The site posed a problem of mixed chemistry: a binder had to accommodate a run of acidic and amide side chains, nearby positive charges, and a few nonpolar residues at the end of the target chain. The target was a DUF507 family protein from Candidatus Lokiarchaeota archaeon, and the binder was an antibody Fv.

Target sequence: MVNFENIRSELEGNNEWKRSLAISKVDKAINEDKKIEEEIFDLFPDLLFDLSDGVDEFNVKGVIIKYLNNQDDENIKREVYEKLETRMEAWKEKEQKENIERKRKLIRDIKRLTSPL

Starting Fv: VH: DVQLQESGPSLVKPSQTLSLTCSVTGDKITKFHWSWIRKFPGNRLEYMGFVRNDGRTYYNPSLKSRISITRDTSKNQYYLDLNSVTTEDTATYYCANVNGRYWGQGTLVTVSA VL: DIVLTQSPATLSVTPGNSVSLSCRASQSVDQRLHWYQQKSHESPRLLIKYATQRASGIPSRFSGSGSGTDFTLSINSVETEDFGMYFCQQDETHLVTFGGGTKLEIK

Predicted complex (target, then binder):
Amino acid sequence: MVNFENIRSELEGNNEWKRSLAISKVDKAINEDKKIEEEIFDLFPDLLFDLSDGVDEFNVKGVIIKYLNNQDDENIKREVYEKLETRMEAWKEKEQKENIERKRKLIRDIKRLTSPL
Amino acid sequence: DVQLQESGPSLVKPSQTLSLTCSVTGDKITKFHWSWIRKFPGNRLEYMGFVRNDGRTYYNPSLKSRISITRDTSKNQYYLDLNSVTTEDTATYYCANVNGRYWGQGTLVTVSA
Amino acid sequence: DIVLTQSPATLSVTPGNSVSLSCRASQSVDQRLHWYQQKSHESPRLLIKYATQRASGIPSRFSGSGSGTDFTLSINSVETEDFGMYFCQQDETHLVTFGGGTKLEIK
């Protein structure tokens, strides 16, 4: 298991550069088949709605997809989908249509590439 | 660790019902979607159908009126029933979870008079 | 029905060489294309999920590529334990289908 102590604080912080780097480190780790602590992963559904940079959104989407595809329990996937929909409904109330459509596509991609059938 | 084991007859007469059991150990079957897959002589694989963790089922249309997949969550088992078998149903039958990570060893079922 | 056509049907290779196996879908399956290996007298083994993602415990010499209708499984530096059948599978629809398989055999 990869030690992410500094990663967590960087993901939760307001420094955009450190947060982008932290996202990239988690993405790299999961691509190398390293296990990601549940505590670190739990930040990623919320991060999807805290970002405006398309590269960071793409990397967060990728981490979510790969993490969920490594989960045996299909109920975990359902819980993440429910969190994403809840956040989407709250987030869209103050957003522009184009941003809403981009975010819906990200959520659709996550569901389509993690839900077997 | 999740493990699957098929059980049932190895020989079934034509027109009878083929009934197989998949016994699952190591976790609860309500966490997974479960499938039956068969391999014919000549290495052709056929996906027969699946049952979701919420109990909904989907069947291969080529088998539609003959197949039933059920489960018993209290026994941690799921089942295949294939009615009105013919010699063309001779195959190795596998249970597996739908994402393909866990498979049983497979059981050869021969349909012969 | 989505038909998956695998080619070649048989591929003979000397260990140490690299190979590519093709799977073509009759209509788009997006990235919902998975690869399995099956050796004699064994159950299928998931190699690649969602076109490109190696399953847990699969050696890095296996890789997958493609999207839509054309997909490739690549095996770099084939080892003796790699010989056997390889199948692609799609689950874009509830009617899940397999390809006809490619037999990888020693030259």

All structures and binding effects were computed and would need to be confirmed by experiment. Binder residues carry H: (heavy) or L: (light), target residues have no prefix, and numbering is sequential along each chain rather than by an antibody scheme. Each variant was compared with the parent sequence, the best design up to that point.

## Variant 1

According to the structural model, H:N99R in CDR-H3 decreased binding. H:Asn99 had only grazed the target, whereas arginine formed a salt bridge with Glu74 and hydrogen bonds to Asn69 and the Thr114 backbone. It also lay against Lys77, so crowding or charge repulsion may have outweighed those gains.

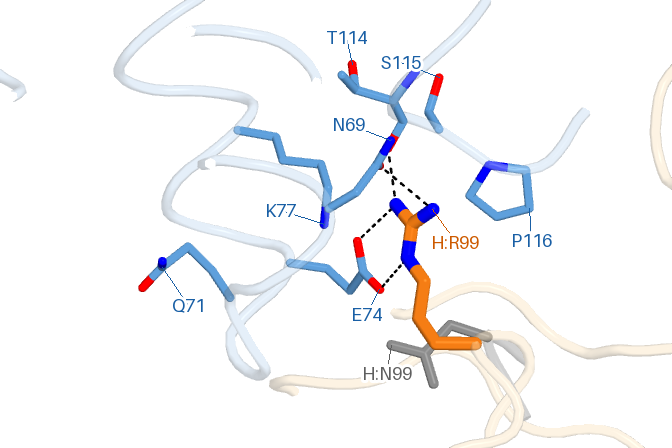
H:N99R is shown near Asn69, Glu74, Lys77 and Thr114, with the old side chain gray, the new one orange and target residues blue. The close-ups each come from a single predicted structure, whose polar contacts are dashed; the description keeps to bonds found in a majority of the models.

## Variant 2

Judged against the parent sequence, the predicted hold of H:K31P with H:F50D was far looser. No reliable pose emerged. H:Lys31 in CDR-H1 had packed on Asp73 and made a backbone hydrogen bond with Glu74, while H:Phe50 in CDR-H2 had packed on Leu117. Proline could have distorted the loop, and aspartate is a poor partner for leucine, but the effects were not separated.

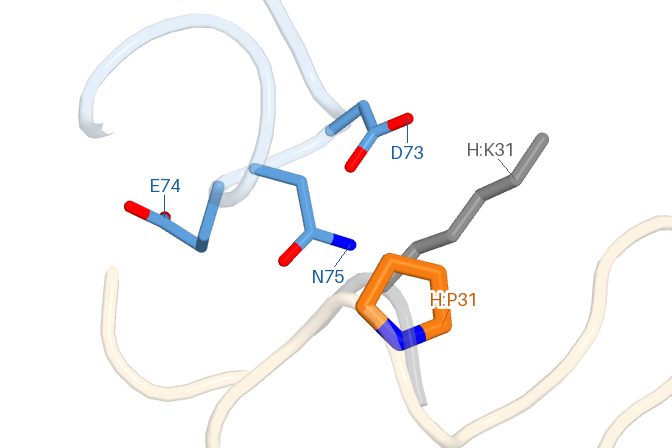
H:K31P is overlaid on the parent pose beside Asp73, Glu74 and Asn75.

## Variant 3

The L:R32L and L:Y50R variant was predicted to be a much weaker binder than its parent. In CDR-L1, leucine replaced hydrogen bonds to the Arg112 and Ser115 backbone with packing on Arg112 and Leu113. In CDR-L2, arginine kept only the Leu113 contact of a tyrosine that had also covered Asn69 and Thr114. The L:Glu92 salt bridge to Arg112 disappeared too, and any of these losses could have contributed.

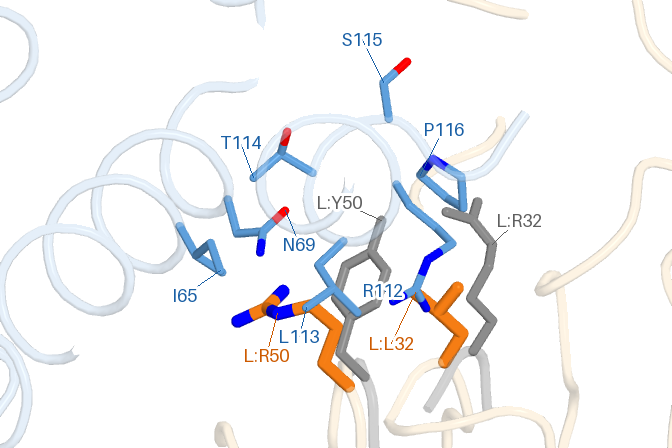
L:R32L and L:Y50R are shown with Asn69 and Arg112 through Pro116.

## Variant 4

In the model, L:R32Y alone sharply decreased binding. The complex could not be placed with confidence. A rigid ring probably could not reproduce the hydrogen bonds that the arginine's guanidinium group could offer the Arg112 and Ser115 backbone.

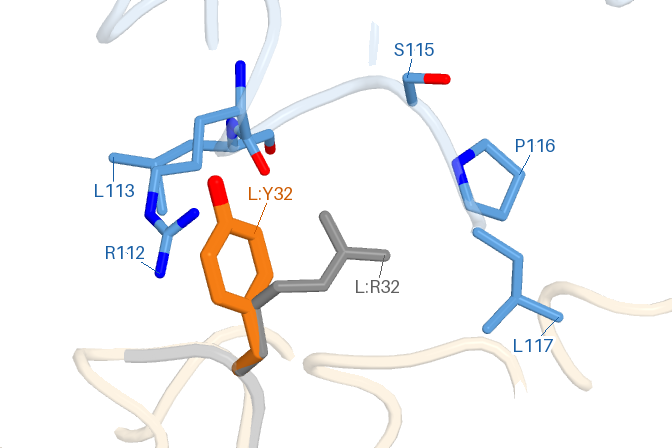
L:R32Y is overlaid on the parent pose near Arg112, Leu113 and Ser115.

## Variant 5

With H:H33N in CDR-H1, the computed hold on the target was looser. Asparagine packed on Glu74 as histidine had, and H:Asn53 gained a hydrogen bond to Arg78, so the contacts did not explain the decline.

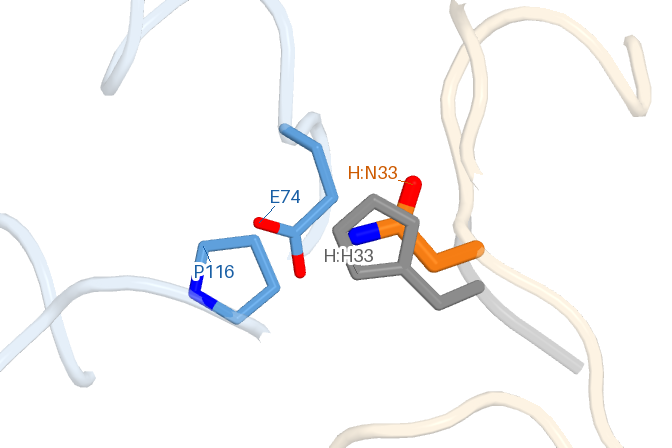
H:H33N is shown with Glu74 and Pro116.

## Variant 6

The variant combining H:R52W and L:Q53Y was predicted to be a stronger binder. In CDR-H2, tryptophan gave up the arginine's hydrogen bond to the Leu117 backbone and made little contact. In CDR-L2, tyrosine exchanged a hydrogen bond to Asn69 for packing on Ile65 and Lys66, whose hydrocarbon portions suit an aromatic ring. Elsewhere, L:Gln31 reached Leu113 and H:Arg101 bonded to the Asn69 backbone, while L:Val96 left Leu117.

The new ring packing was a plausible source of the gain, although neither change was tested alone. Both were carried into the new parent sequence.

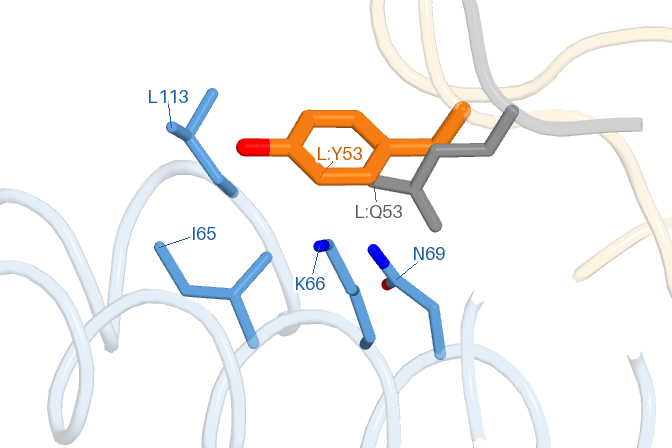
L:Q53Y is shown with Ile65, Lys66, Asn69 and Leu113.

## Variant 7

According to the model, H:K31Y decreased binding. Tyrosine preserved both the Asp73 packing and the backbone hydrogen bond with Glu74. The contacts gave no clear cause, though removing a positive charge beside this acidic stretch may have mattered.

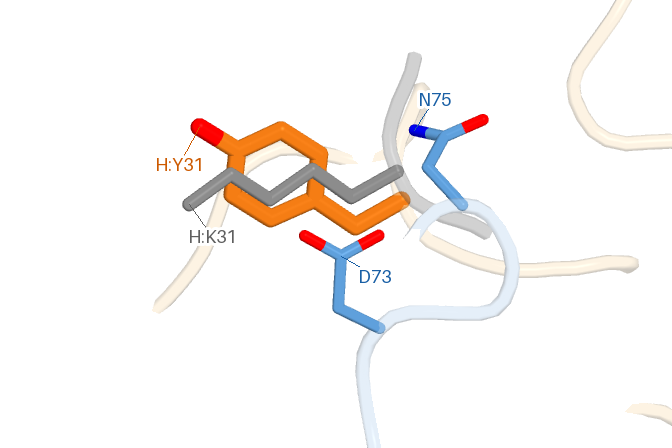
H:K31Y is shown with Asp73 and Asn75.

## Variant 8

Relative to the parent sequence, the predicted hold of H:F32Y with L:R32K was looser. The CDR-H1 ring packed on Asp72 with or without the hydroxyl. Lysine stayed near the like-charged Arg112 but lost the hydrogen bonds to the Arg112 and Ser115 backbone, making it the likelier cause, though the pairing left this open.

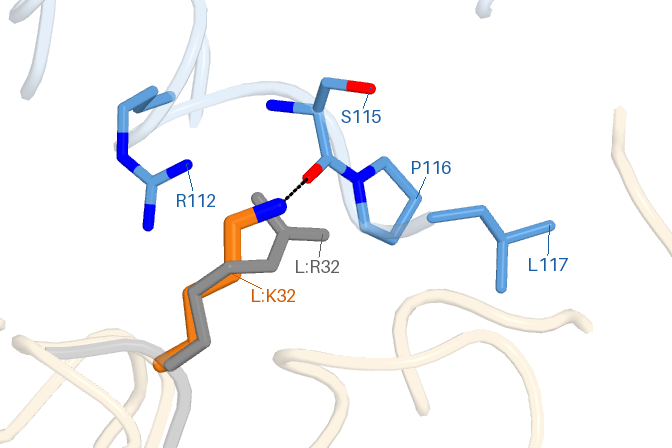
L:R32K is shown with Arg112, Ser115, Pro116 and Leu117.

## Variant 9

The H:Y102R and L:Y50Q variant was a weaker binder in the prediction. In CDR-H3, arginine turned a hydrogen bond with Asp72 into a salt bridge. Glutamine bonded to the Arg112 and Leu113 backbone but gave up the tyrosine's packing on Asn69 and Thr114 and its bond to the Ser115 backbone. The new polar contacts apparently did not make up for the loss of two rings.

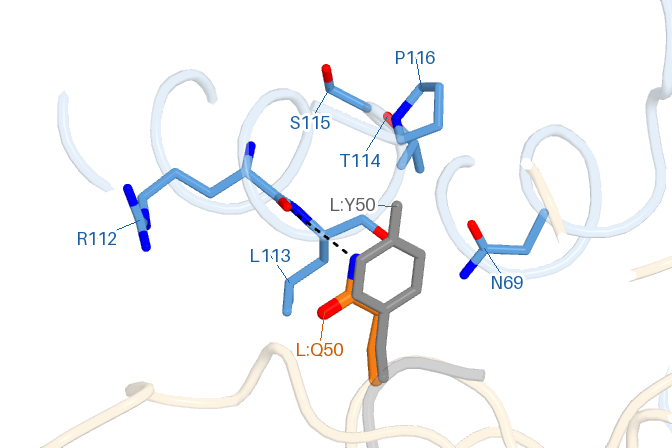
L:Y50Q is shown with Asn69 and Arg112 through Pro116.

## Variant 10

In the structural model, L:S56F in CDR-L2 increased binding. Serine had scarcely reached Asp33 and Asn70, and phenylalanine packed on both. The larger side chain probably filled unused space at the edge of the interface, even though its partners were polar. H:Arg101 lost its bond to the Asn69 backbone, but the change was carried forward into the parent sequence.

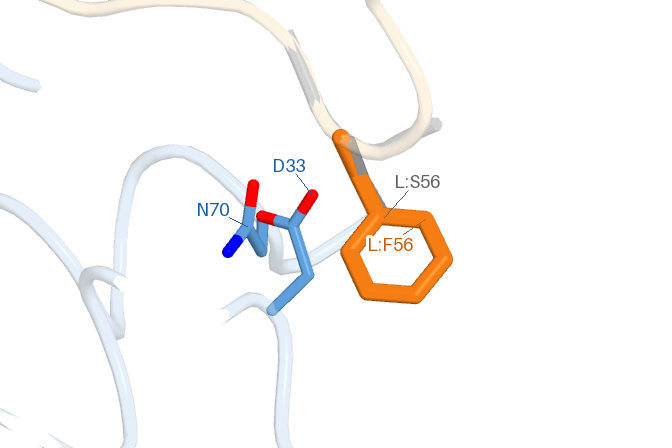
L:S56F is shown with Asp33 and Asn70.

## Variant 11

With L:R32K alone, the modelled hold was looser than the parent's. Lysine again lay against Arg112 without the backbone hydrogen bonds, and L:Asp91 lost its packing on Leu117. Because the charge was conserved, the result suggested that this position depended on arginine's reach and multiple hydrogen-bond donors.

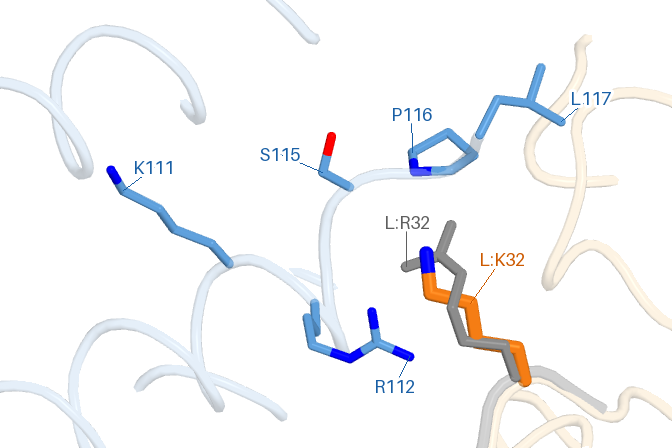
L:R32K is shown with Lys111, Arg112 and Ser115 through Leu117.

## Variant 12

The H:K31N and L:Y53N variant was expected to be a weaker binder than the parent sequence. H:Asn31 kept the lysine's contacts and added a hydrogen bond to Asn75, but carried no charge. L:Asn53 only brushed Ile65 and Lys66, where the ring had packed. Either loss would fit the earlier results.

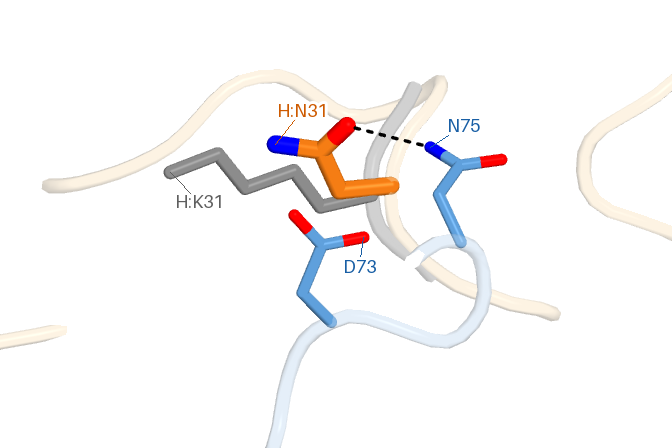
H:K31N is shown with Asp73 and Asn75.

## Variant 13

According to the model, H:T30A with H:R101K left binding essentially unaffected. Alanine in CDR-H1 lost a backbone hydrogen bond to Asn75, while lysine in CDR-H3 kept the salt bridge with Asp72. Unlike L:Arg32, H:Arg101 seemed to serve mainly as a positive charge. The parent sequence was retained.

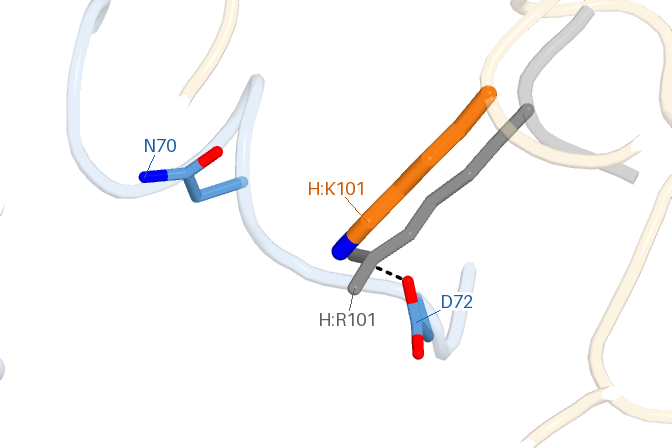
H:R101K is shown with Asn70 and Asp72.

## Variant 14

Judged against the parent sequence, the computed hold of H:N99Y with L:Y50Q was far looser. H:Tyr99 kept the asparagine's packing on Pro116, extended it to Glu74 and Ser115, and hydrogen-bonded to Glu74 and Lys77. However, H:Val98 left Pro116, H:Asn53 lost its bond to Asn75, and L:Gln50 touched only Leu113. Bulk at H:99 may have displaced neighboring contacts, but its effect could not be separated from the loss of L:Tyr50.

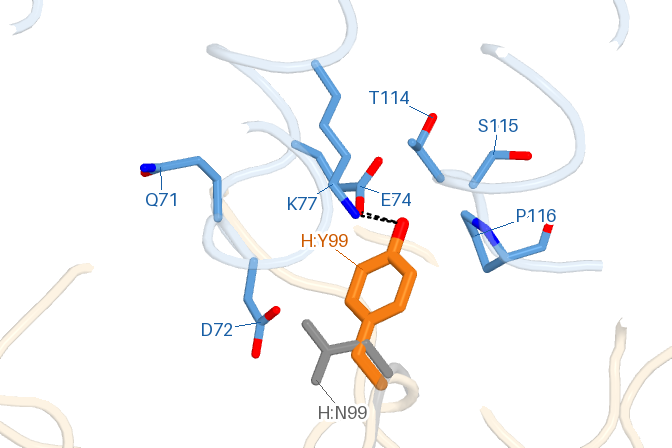
H:N99Y is shown with Glu74, Lys77, Ser115 and Pro116.

## Variant 15

The H:Y102L and L:F56Y variant was predicted to be a roughly equivalent binder. Leucine packed on Asp72 without the tyrosine's hydrogen bond. L:Tyr56 stayed on Asp33 and bonded to its backbone but left Asn70. H:Lys31 gained a salt bridge with Asp73 and H:Asn99 a hydrogen bond to Asp72, so gains and losses may have balanced. Neither change was kept.

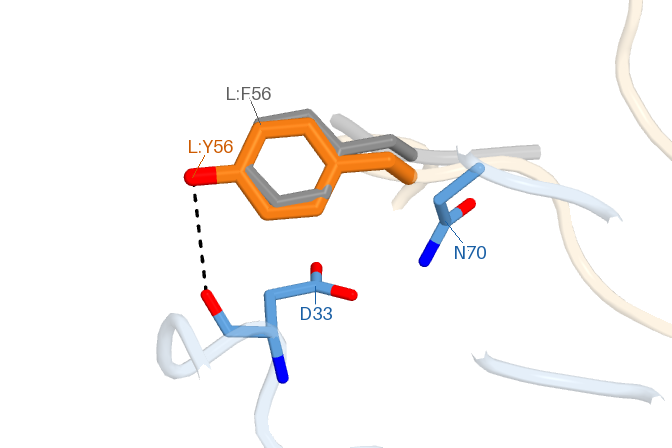
L:F56Y is shown with Asp33 and Asn70.

## Variant 16

In the model, L:F56W left binding about the same. Tryptophan kept the packing on Asp33 and Asn70 and extended it to Lys34 and Lys35. The added surface brought no evident benefit, and phenylalanine was retained.

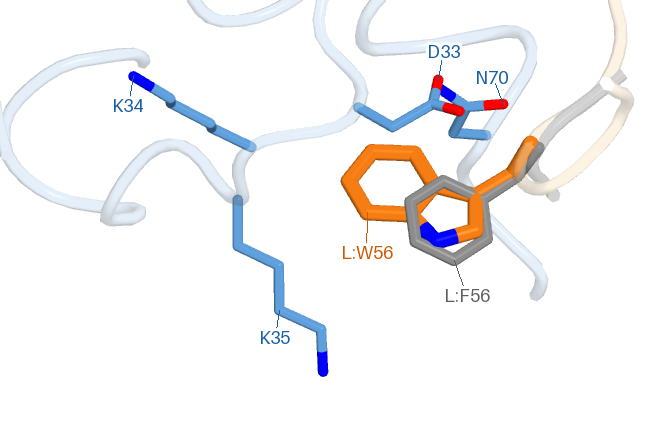
L:F56W is shown with Asp33, Lys34, Lys35 and Asn70.

## Final design and requirements of the site

The best design was variant 10, which carried H:R52W, L:Q53Y and L:S56F. Its interface was modelled with confidence, and it was predicted to bind far better than the starting Fv.

Final Fv: VH: DVQLQESGPSLVKPSQTLSLTCSVTGDKITKFHWSWIRKFPGNRLEYMGFVWNDGRTYYNPSLKSRISITRDTSKNQYYLDLNSVTTEDTATYYCANVNGRYWGQGTLVTVSA VL: DIVLTQSPATLSVTPGNSVSLSCRASQSVDQRLHWYQQKSHESPRLLIKYATYRAFGIPSRFSGSGSGTDFTLSINSVETEDFGMYFCQQDETHLVTFGGGTKLEIK

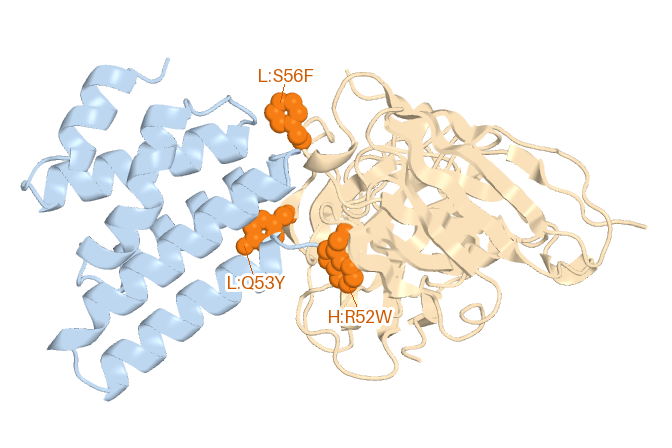
The whole final complex is shown with the target pale blue, the binder pale orange and the side chains that differ from the start as orange spheres.

The predictions favored aromatic side chains along CDR-L2: tyrosine at L:50 over Asn69, Leu113 and Thr114, tyrosine at L:53 against Ile65 and Lys66, and a ring at L:56 against Asp33. Only the last was isolated by single changes, and phenylalanine sufficed there. At the target's C-terminal end, they favored arginine specifically at L:32 for backbone hydrogen bonding. L:Asp30 and L:Glu92 paired with Arg112, and H:Phe50 and H:Val98 packed on Leu117, though these roles were not tested individually.

Along the acidic stretch from Asp72 to Glu74, the predictions favored lysine at H:31, histidine at H:33, a positive charge at H:101 and the compact asparagine at H:99. They argued against replacing L:Arg32, even with lysine, against removing the CDR-L2 rings, and against bulky residues at H:99, where extra hydrogen bonds or a salt bridge came with weaker predicted binding.